# Walking a Helical Minibinder Across a Bacterial Protein Surface

The target is the DUF6314 domain-containing protein from Rhodospirillales, shown here as a sequence that may be one domain of it.

Target sequence: MKELSKASAFPVYNLLSYLQGNWALTRKVSDLRLNIPGFLRGTIEITRQPEKGGRHVLAYREEGELQFGEYKEKVFRHYQFYFPVAHSALVLFSDGKIFHKLDLRTGFFKVEHLCKEDLYRGSFCVESSNAWLSEWKVSGPSKKLILENHCQRLK

Starting binder sequence: NDDEKEEFAKRARKAIKKAEKLLKKASGGSPEERREIRKAAIQLYGFAYAAQFMELDEIEEEVMKVLDELRRV

The two are predicted to dock like this:
């Protein structure tokens, strides 16, 4: 897997328009304490929602099948993206709490989020008009894992 | 999708009970016992990861407690 870097990024000036739509998702889950990797294959649906405070909102809905060895489980994840401007978003958990910001005008963006004692470090890289990558490194007292995501636009 | 979350929680708690029984029986670390403990640990790890992603914090905490105990055996 190629390491994410700014040098290979595709700039996105209208983040709202770029994200809206349907995406095929693959995710590799690597836990340093587990000898086998986890995988998720699924889809992301990003759809326009009613505006809040005169600003655009997108709903992010991820669904897929998670696999660790013989363990398989259907999973889902929801976020809201709030857009004060078209080129950057505030990403919210389903309960409205802030997760992180996102700004891909250079095609690359790094974020950090502290959830209790777990530090989430995220990196985003846009490969093209139809593909983007992300990586999350999570460190905490009981967690040490890497998530590698590839998102490919569906027709 | 509250129904899917409830069904997930039931499966996770069933796996927790199975793992707790393994912890009570663990005594000498036979190859069979180690294999069963590893299978349970992988299963519980999967449940913990899934619970985190579905924002089921209580279930994640319950699973992680038993998973941590399994890892120490």
């Amino acid at each position: 897997m190629k390491e994410l870097s700014k040098a290979s990024a595709f700039p996105v000036y209208n983040l709202l328009s770029y994200l809206q739509g349907n995406w095929a998702l693959t995710r590799k889950v690597s836990d340093l304490r587990l000898n086998i990797p986890g995988f998720l294959r699924g889809t992301i649906e990003i759809t326009r929602q009613p505006e809040k405070g005169g600003r655009h909102v997108l709903a992010y809905r991820e669904e897929g099948e998670l696999q660790f060895g013989e363990y398989k489980e259907k999973v889902f994840r929801h976020y809201q993206f709030y857009f004060p401007v078209a080129h950057s978003a505030l990403v919210l958990f389903s309960d409205g709490k802030i997760f992180h910001k996102l700004d891909l005008r250079t095609g690359f963006f790094k974020v950090e989020h502290l959830c209790k004692e777990d530090l989430y470090r995220g990196s985003f890289c846009v490969e093209s008009s139809n593909a983007w990558l992300s990586e999350w490194k999570v460190s905490g007292p009981s967690k040490k894992l890497i998530l590698e995501n590839h998102c490919q636009r569906l027709k | 999708n509250d129904d899917e979350k409830e069904e997930f929680a039931k499966r996770a708690r069933k796996a927790i009970k199975k793992a707790e029984k393994l912890l009570k029986k663990a005594s000498g670390g036979s190859p069979e016992e180690r294999r069963e403990i590893r299978k349970a640990a992988i299963q519980l790890y999967g449940f913990a990861y899934a619970a985190q992603f579905m924002e089921l914090d209580e279930i994640e905490e319950e699973v992680m407690k038993v998973l941590d105990e399994l890892r120490r055996v």

Both the target–binder structures and the binding outcomes below are computed from modelled complexes; none of them has been measured.

## 1. Candidate 1: E4S

The first incumbent is the starting design, and it is E4S whose consequences for binding are reported here: binding is predicted to hold. Glu4 sits near the start of the binder's helix 1, where it has only light contact with target Phe76. Ser4 is shorter and reaches nothing on the target consistently. The original contact was so slight that there was probably little to lose. The incumbent stays as it was, with Glu4 in place.

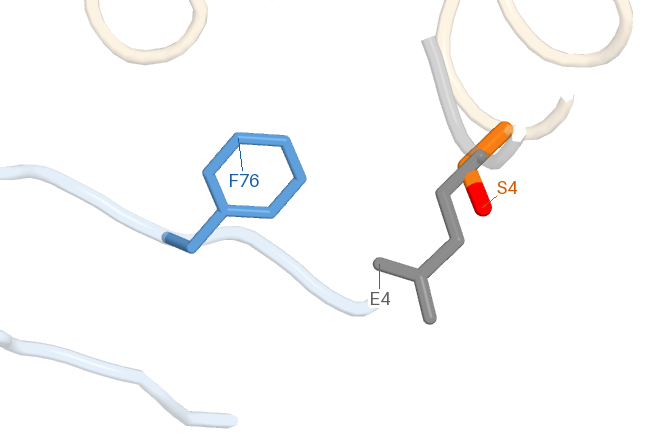
Close-up of E4S beside target Phe76, with the old side chain in gray, the new one in orange and the target residue in blue. Each close-up shows one of several predicted models, with close polar atoms joined by dashes; the text counts only contacts that most of the models share.

## 2. Candidate 2: F8D/F47Y

After F8D/F47Y, the binder is predicted to hold on to the target more loosely than the incumbent does. Phe8, on helix 1, lies against target Glu73, while Phe47, on helix 2, lies against target Tyr71. With both edits in place, the model no longer settles on a dependable position for either side chain. One plausible reason is charge: Asp8 brings a negative group towards Glu73, which is negative too. The two edits arrive together, though, so this candidate alone cannot say which one does the harm. Neither is carried forward.

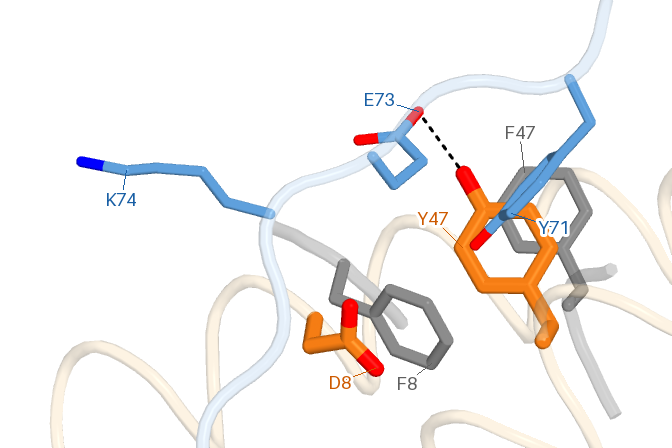
Close-up of F8D/F47Y with target Tyr71, Glu73 and Lys74.

## 3. Candidate 3: R38H

The short version for R38H: likely no change. Arg38 is on helix 2 of the binder and only grazes target Asn35. His38 makes no lasting contact there. Elsewhere, the hydrogen bond from the backbone of the binder's Gln52 to target Arg77 also disappears from the model, yet the predicted outcome does not move. Arg38 seems to contribute little in this version of the interface, so its replacement costs little. The incumbent keeps Arg38.

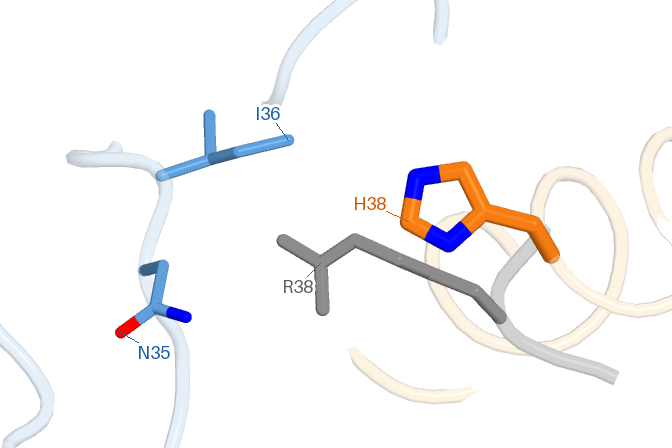
Close-up of R38H with target Asn35 and Ile36.

## 4. Candidate 4: E60Q

Computed E60Q against the incumbent; the predicted outcome is flat for binding. Glu60, on helix 3, forms a salt bridge with target Lys143. Gln60 is nearly the same size but carries no charge, so the salt bridge goes and only a faint contact with Lys143 remains. Opposite charges suit each other here, but the flat result suggests that this particular pair adds little to the predicted binding. Glu60 stays in the incumbent.

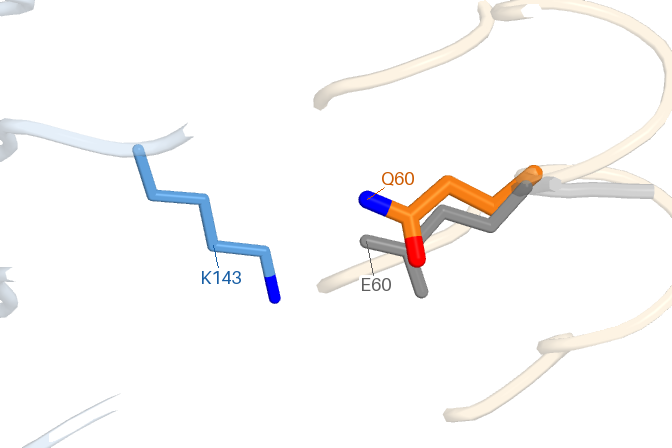
Close-up of E60Q with target Lys143.

## 5. Candidate 5: F47Y

According to the prediction, F47Y on its own makes the binder no better or worse at holding the target. Phe47 rests against target Tyr71, and so does Tyr47. Both side chains are aromatic and similar in size, which probably explains why the exchange is tolerated. This also sheds light on candidate 2: since F47Y alone is harmless, suspicion for that weaker result shifts to F8D, although an effect of the two together cannot be excluded. The incumbent retains Phe47.

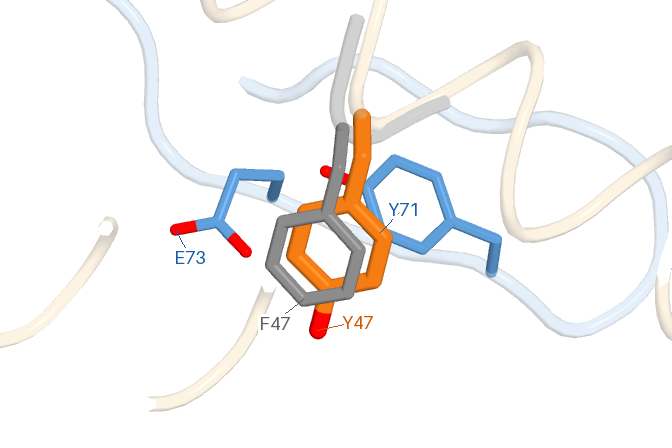
Close-up of F47Y with target Tyr71 and Glu73.

## 6. Candidate 6: G46E/D68G

It is G46E/D68G whose consequences for binding are reported here: binding is predicted to worsen. Gly46 is on helix 2, lightly touching target Leu66, Phe68 and Tyr71. Asp68 is on helix 3 and has no lasting partner on the target in the incumbent. After the edits, neither position is modelled dependably. A long, charged Glu46 may be a poor match for a close, largely nonpolar spot that glycine fits, but the pairing with D68G leaves the cause open. Both edits are dropped.

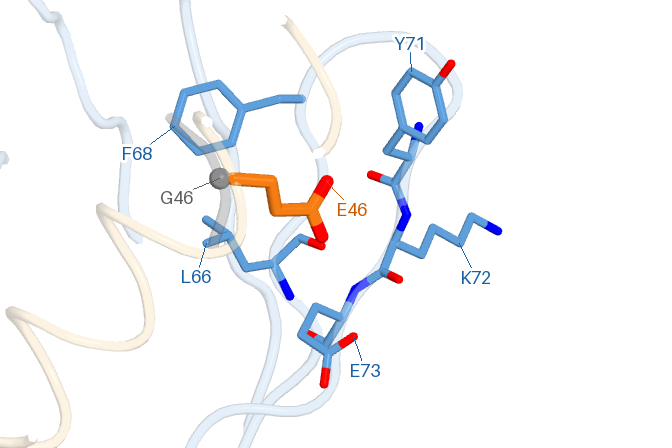
Close-up of G46E with target Leu66, Phe68, Tyr71, Lys72 and Glu73.

## 7. Candidate 7: F53E

After F53E, the binder is predicted to hold on to the target more tightly than the incumbent does. Phe53, on helix 2, lies against two positively charged target residues, Arg27 and Arg77. Glu53 instead forms a salt bridge with Arg27, and its backbone keeps the hydrogen bond to Arg77. There are drawbacks: target Glu62, also negative, is close by, and the binder's Gln52 loses its hydrogen bond to target Tyr120. The likely gain is a negative charge placed where the target is positive. F53E is carried forward, and the design containing it becomes the incumbent.

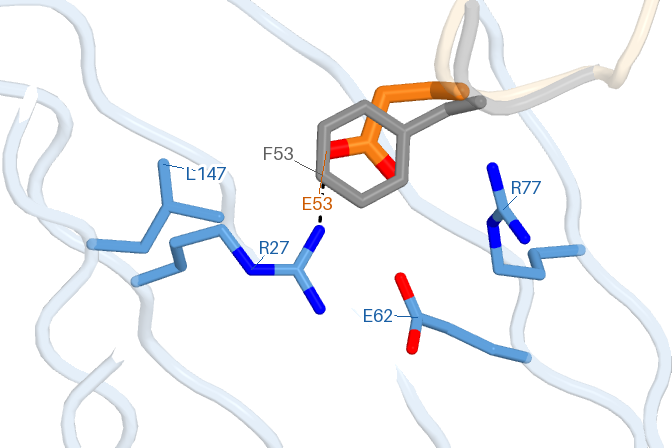
Close-up of F53E with target Arg27, Glu62, Arg77 and Leu147.

## 8. Candidate 8: E4K/M54F

The short version for E4K/M54F: likely worse binding. On helix 1, Lys4 now lies along target Phe76, a fuller contact than Glu4 had, but neighbouring Lys5 gives up its own contact with Phe76. On helix 2, Met54 sits snugly against target Val75 and Phe76, whereas Phe54 only skims Glu73 and Lys74. The backbone hydrogen bonds from Gln52 and Glu53 to target Arg77 vanish as well, though Glu53 gains contact with Val75. Rigid, bulky phenylalanine may fit less well than flexible methionine, but the edits are not separated. The incumbent keeps Glu4 and Met54.

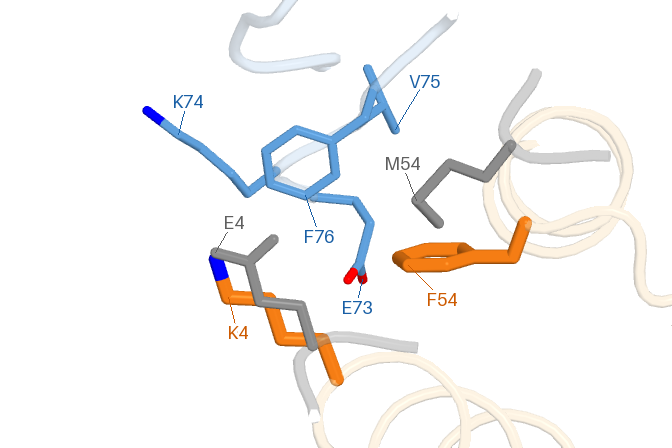
Close-up of E4K/M54F with target Glu73, Lys74, Val75 and Phe76.

## 9. Candidate 9: Y49V

Computed Y49V against the incumbent; the predicted outcome is negative for binding. Tyr49, in the middle of helix 2, nestles among target Val29, Leu66, Phe68 and Leu147. Val49 still meets the first three but no longer reaches Leu147. Several contacts appear elsewhere: Tyr45 with target Leu145, Ala50 with Glu73, and Gln52 with Tyr120 through a hydrogen bond. They do not make up the difference. The simplest inference is that valine is too small to fill the space tyrosine occupies. Tyr49 remains.

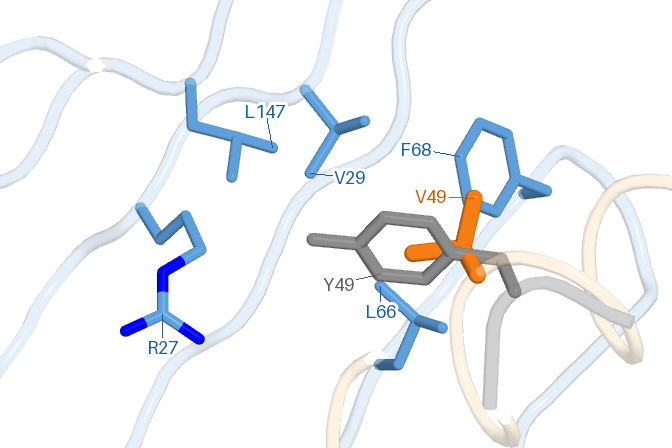
Close-up of Y49V with target Arg27, Val29, Leu66, Phe68 and Leu147.

## 10. Candidate 10: Q52E/E53D

According to the prediction, Q52E/E53D makes the binder worse at holding the target. Both positions are on helix 2. Glu52 gains a salt bridge with target Lys143 and a hydrogen bond to Tyr120, but its backbone loses the hydrogen bond to Arg77. Asp53 keeps the salt bridge with Arg27 and adds one with Arg77, while the binder's Glu55 loses its packing against Arg77. On paper the new charge pairs look favorable, so the contacts do not readily explain the decline, nor do they show which edit is responsible. The incumbent keeps Gln52 and Glu53.

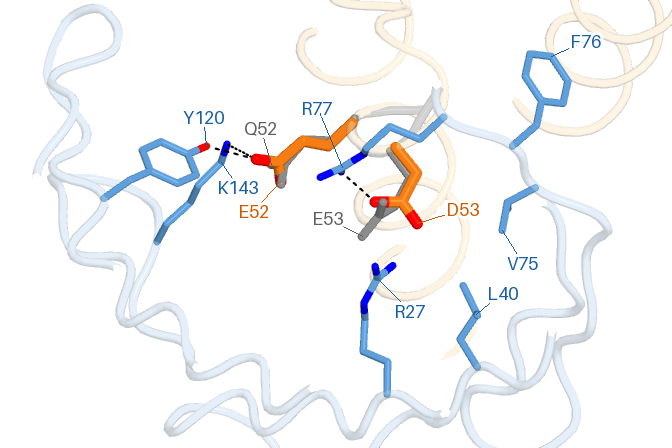
Close-up of Q52E/E53D with target Arg27, Leu40, Val75, Phe76, Arg77, Tyr120 and Lys143.

## 11. Candidate 11: A50W/M54F

It is A50W/M54F whose consequences for binding are reported here: binding is predicted to worsen by a large margin. Ala50, on helix 2, has slight contact with target Leu66, Tyr71, Glu73 and Val75; Met54 rests on Val75 and Phe76. Neither Trp50 nor Phe54 is given a reliable position. Tryptophan is far larger than alanine, so crowding is a reasonable suspicion, but M54F also appeared in the weaker candidate 8, and the shares cannot be divided. Neither edit is kept.

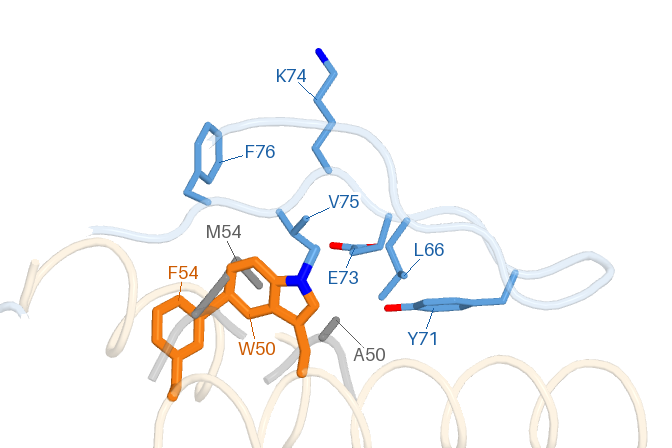
Close-up of A50W/M54F with target Leu66, Tyr71, Glu73, Lys74, Val75 and Phe76.

## 12. Candidate 12: E55D

After E55D, the binder is predicted to hold on to the target about as tightly as the incumbent does. Glu55 lies in the loop after helix 2, where it pairs with target Arg77 through a salt bridge, rests against the same residue, and hydrogen-bonds to Ser94. Asp55, one carbon shorter, keeps only the salt bridge. The preserved negative charge may be what matters most here. The incumbent keeps Glu55.

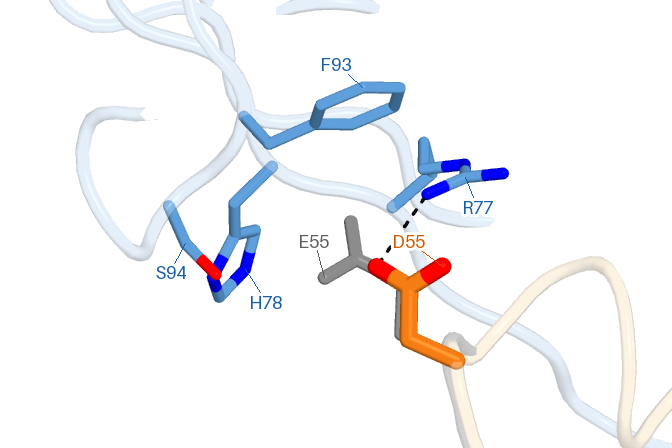
Close-up of E55D with target Arg77, His78, Phe93 and Ser94.

## 13. Candidate 13: G46E/M54I

The short version for G46E/M54I: likely much worse binding. Both edits are on helix 2. Gly46 lightly touches target Leu66, Phe68 and Tyr71, and Met54 covers Val75 and Phe76; neither replacement is modelled in a trustworthy position. Glu46 has now featured in two weaker pairs, which fits the idea that a large charged group is unwelcome there. Still, Ile54 is untested alone, and it may share the blame. The incumbent is unchanged.

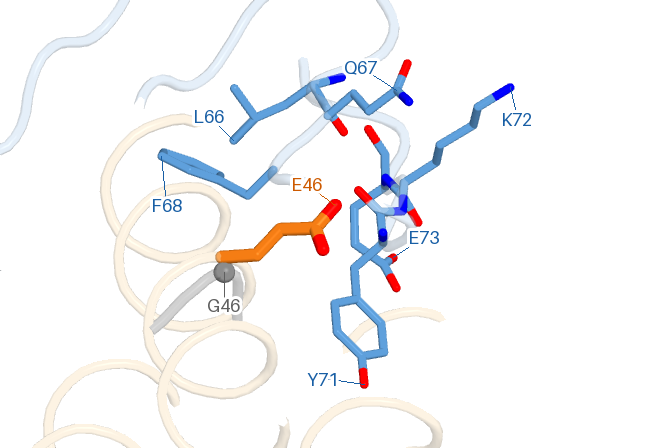
Close-up of G46E with target Leu66, Gln67, Phe68, Tyr71, Lys72 and Glu73.

## 14. Candidate 14: Y45R

Computed Y45R against the incumbent; the predicted outcome is positive for binding. Tyr45, on helix 2, hydrogen-bonds to target Asp31 and lies against Asp31, Leu34 and Phe68. Arg45 keeps those neighbours, adds Ile36, and forms a salt bridge with Asp31. Nearby, the side chain of Arg38 now hydrogen-bonds to the backbone of Leu34, and Tyr49 hydrogen-bonds to Arg27, while Met54 loses contact with Val75. Arginine probably suits this spot because its positive charge answers Asp31. Y45R joins F53E in the new incumbent.

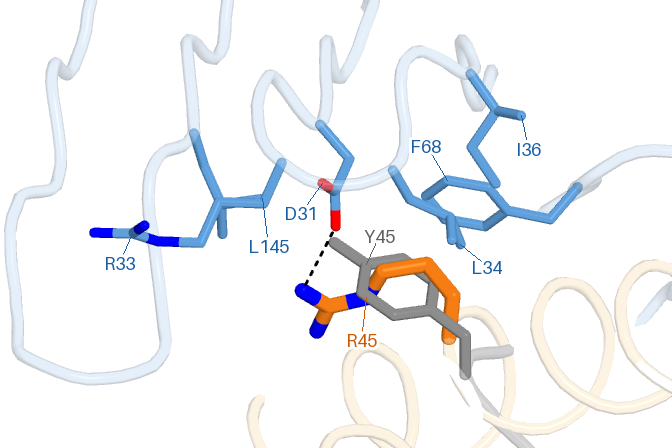
Close-up of Y45R with target Asp31, Arg33, Leu34, Ile36, Phe68 and Leu145.

## 15. Candidate 15: E4R/Q52M

According to the prediction, E4R/Q52M makes the binder better at holding the target. On helix 1, Arg4 forms a salt bridge with target Glu63 and lies along Phe76, which Glu4 only brushed. On helix 2, Met52 gives up the side-chain hydrogen bonds to Tyr120 and Lys143 but rests against Leu145, and its backbone still bonds to Arg77. Met54 also regains Val75. Opposite charge at position 4 and nonpolar contact at position 52 are both plausible contributors, and nothing here separates them. Both edits are carried forward with F53E and Y45R.

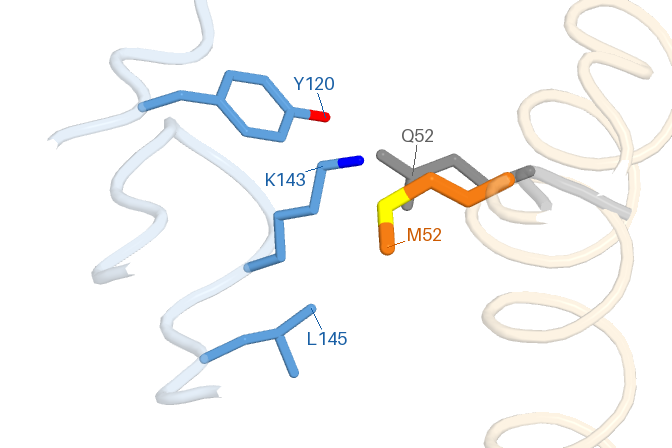
Close-up of Q52M with target Tyr120, Lys143 and Leu145.

## 16. Candidate 16: Q43H

It is Q43H whose consequences for binding are reported here: binding is predicted to hold. Gln43, on helix 2, has slight contact with target Tyr71, and His43 makes a fuller one. Two rings can sit well together, yet the added contact brings no predicted benefit, perhaps because it lies at a spot that matters little. The incumbent keeps Gln43.

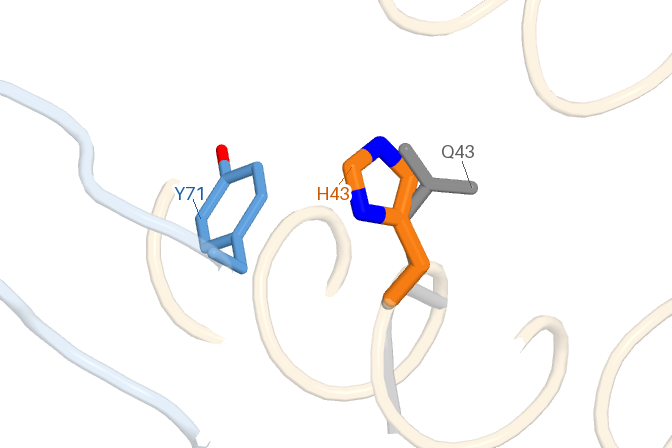
Close-up of Q43H with target Tyr71.

## The overall best

The best design is the incumbent from candidate 15, carrying E4R, Y45R, Q52M and F53E. It is predicted to bind far better than the starting design.

Final binder sequence: NDDRKEEFAKRARKAIKKAEKLLKKASGGSPEERREIRKAAIQLRGFAYAAMEMELDEIEEEVMKVLDELRRV

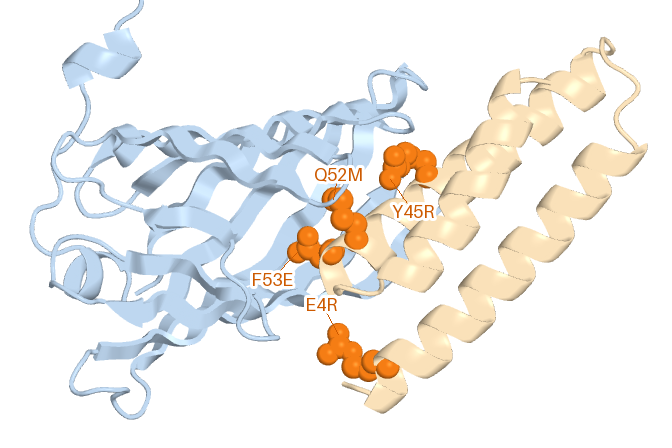
The whole final complex, with the target in pale blue, the binder in pale orange and the side chains that differ from the start as orange spheres.

## What this target wants from a binder

The predictions favor a binder whose helix 2 carries most of the interface, with helix 1 and helix 3 in support. Position 49 wants a large aromatic side chain among Val29, Leu66, Phe68 and Leu147; valine falls short. Position 47 accepts either phenylalanine or tyrosine against Tyr71. Position 54 appears to want methionine over Val75 and Phe76, though phenylalanine and isoleucine were tried only alongside other edits.

Charge should mirror the target's. Arginine at 45 faces Asp31, and glutamate at 53 faces Arg27; each was favored on its own. Arginine at 4, near Glu63, and methionine at 52, near Leu145, look promising but were tested only as a pair. Not every charge pair pays: losing the one between Glu60 and Lys143 made no predicted difference.

What to avoid is a negative charge at position 8 near Glu73, and probably bulk at the tight positions 46 and 50, though all three warnings come from paired edits.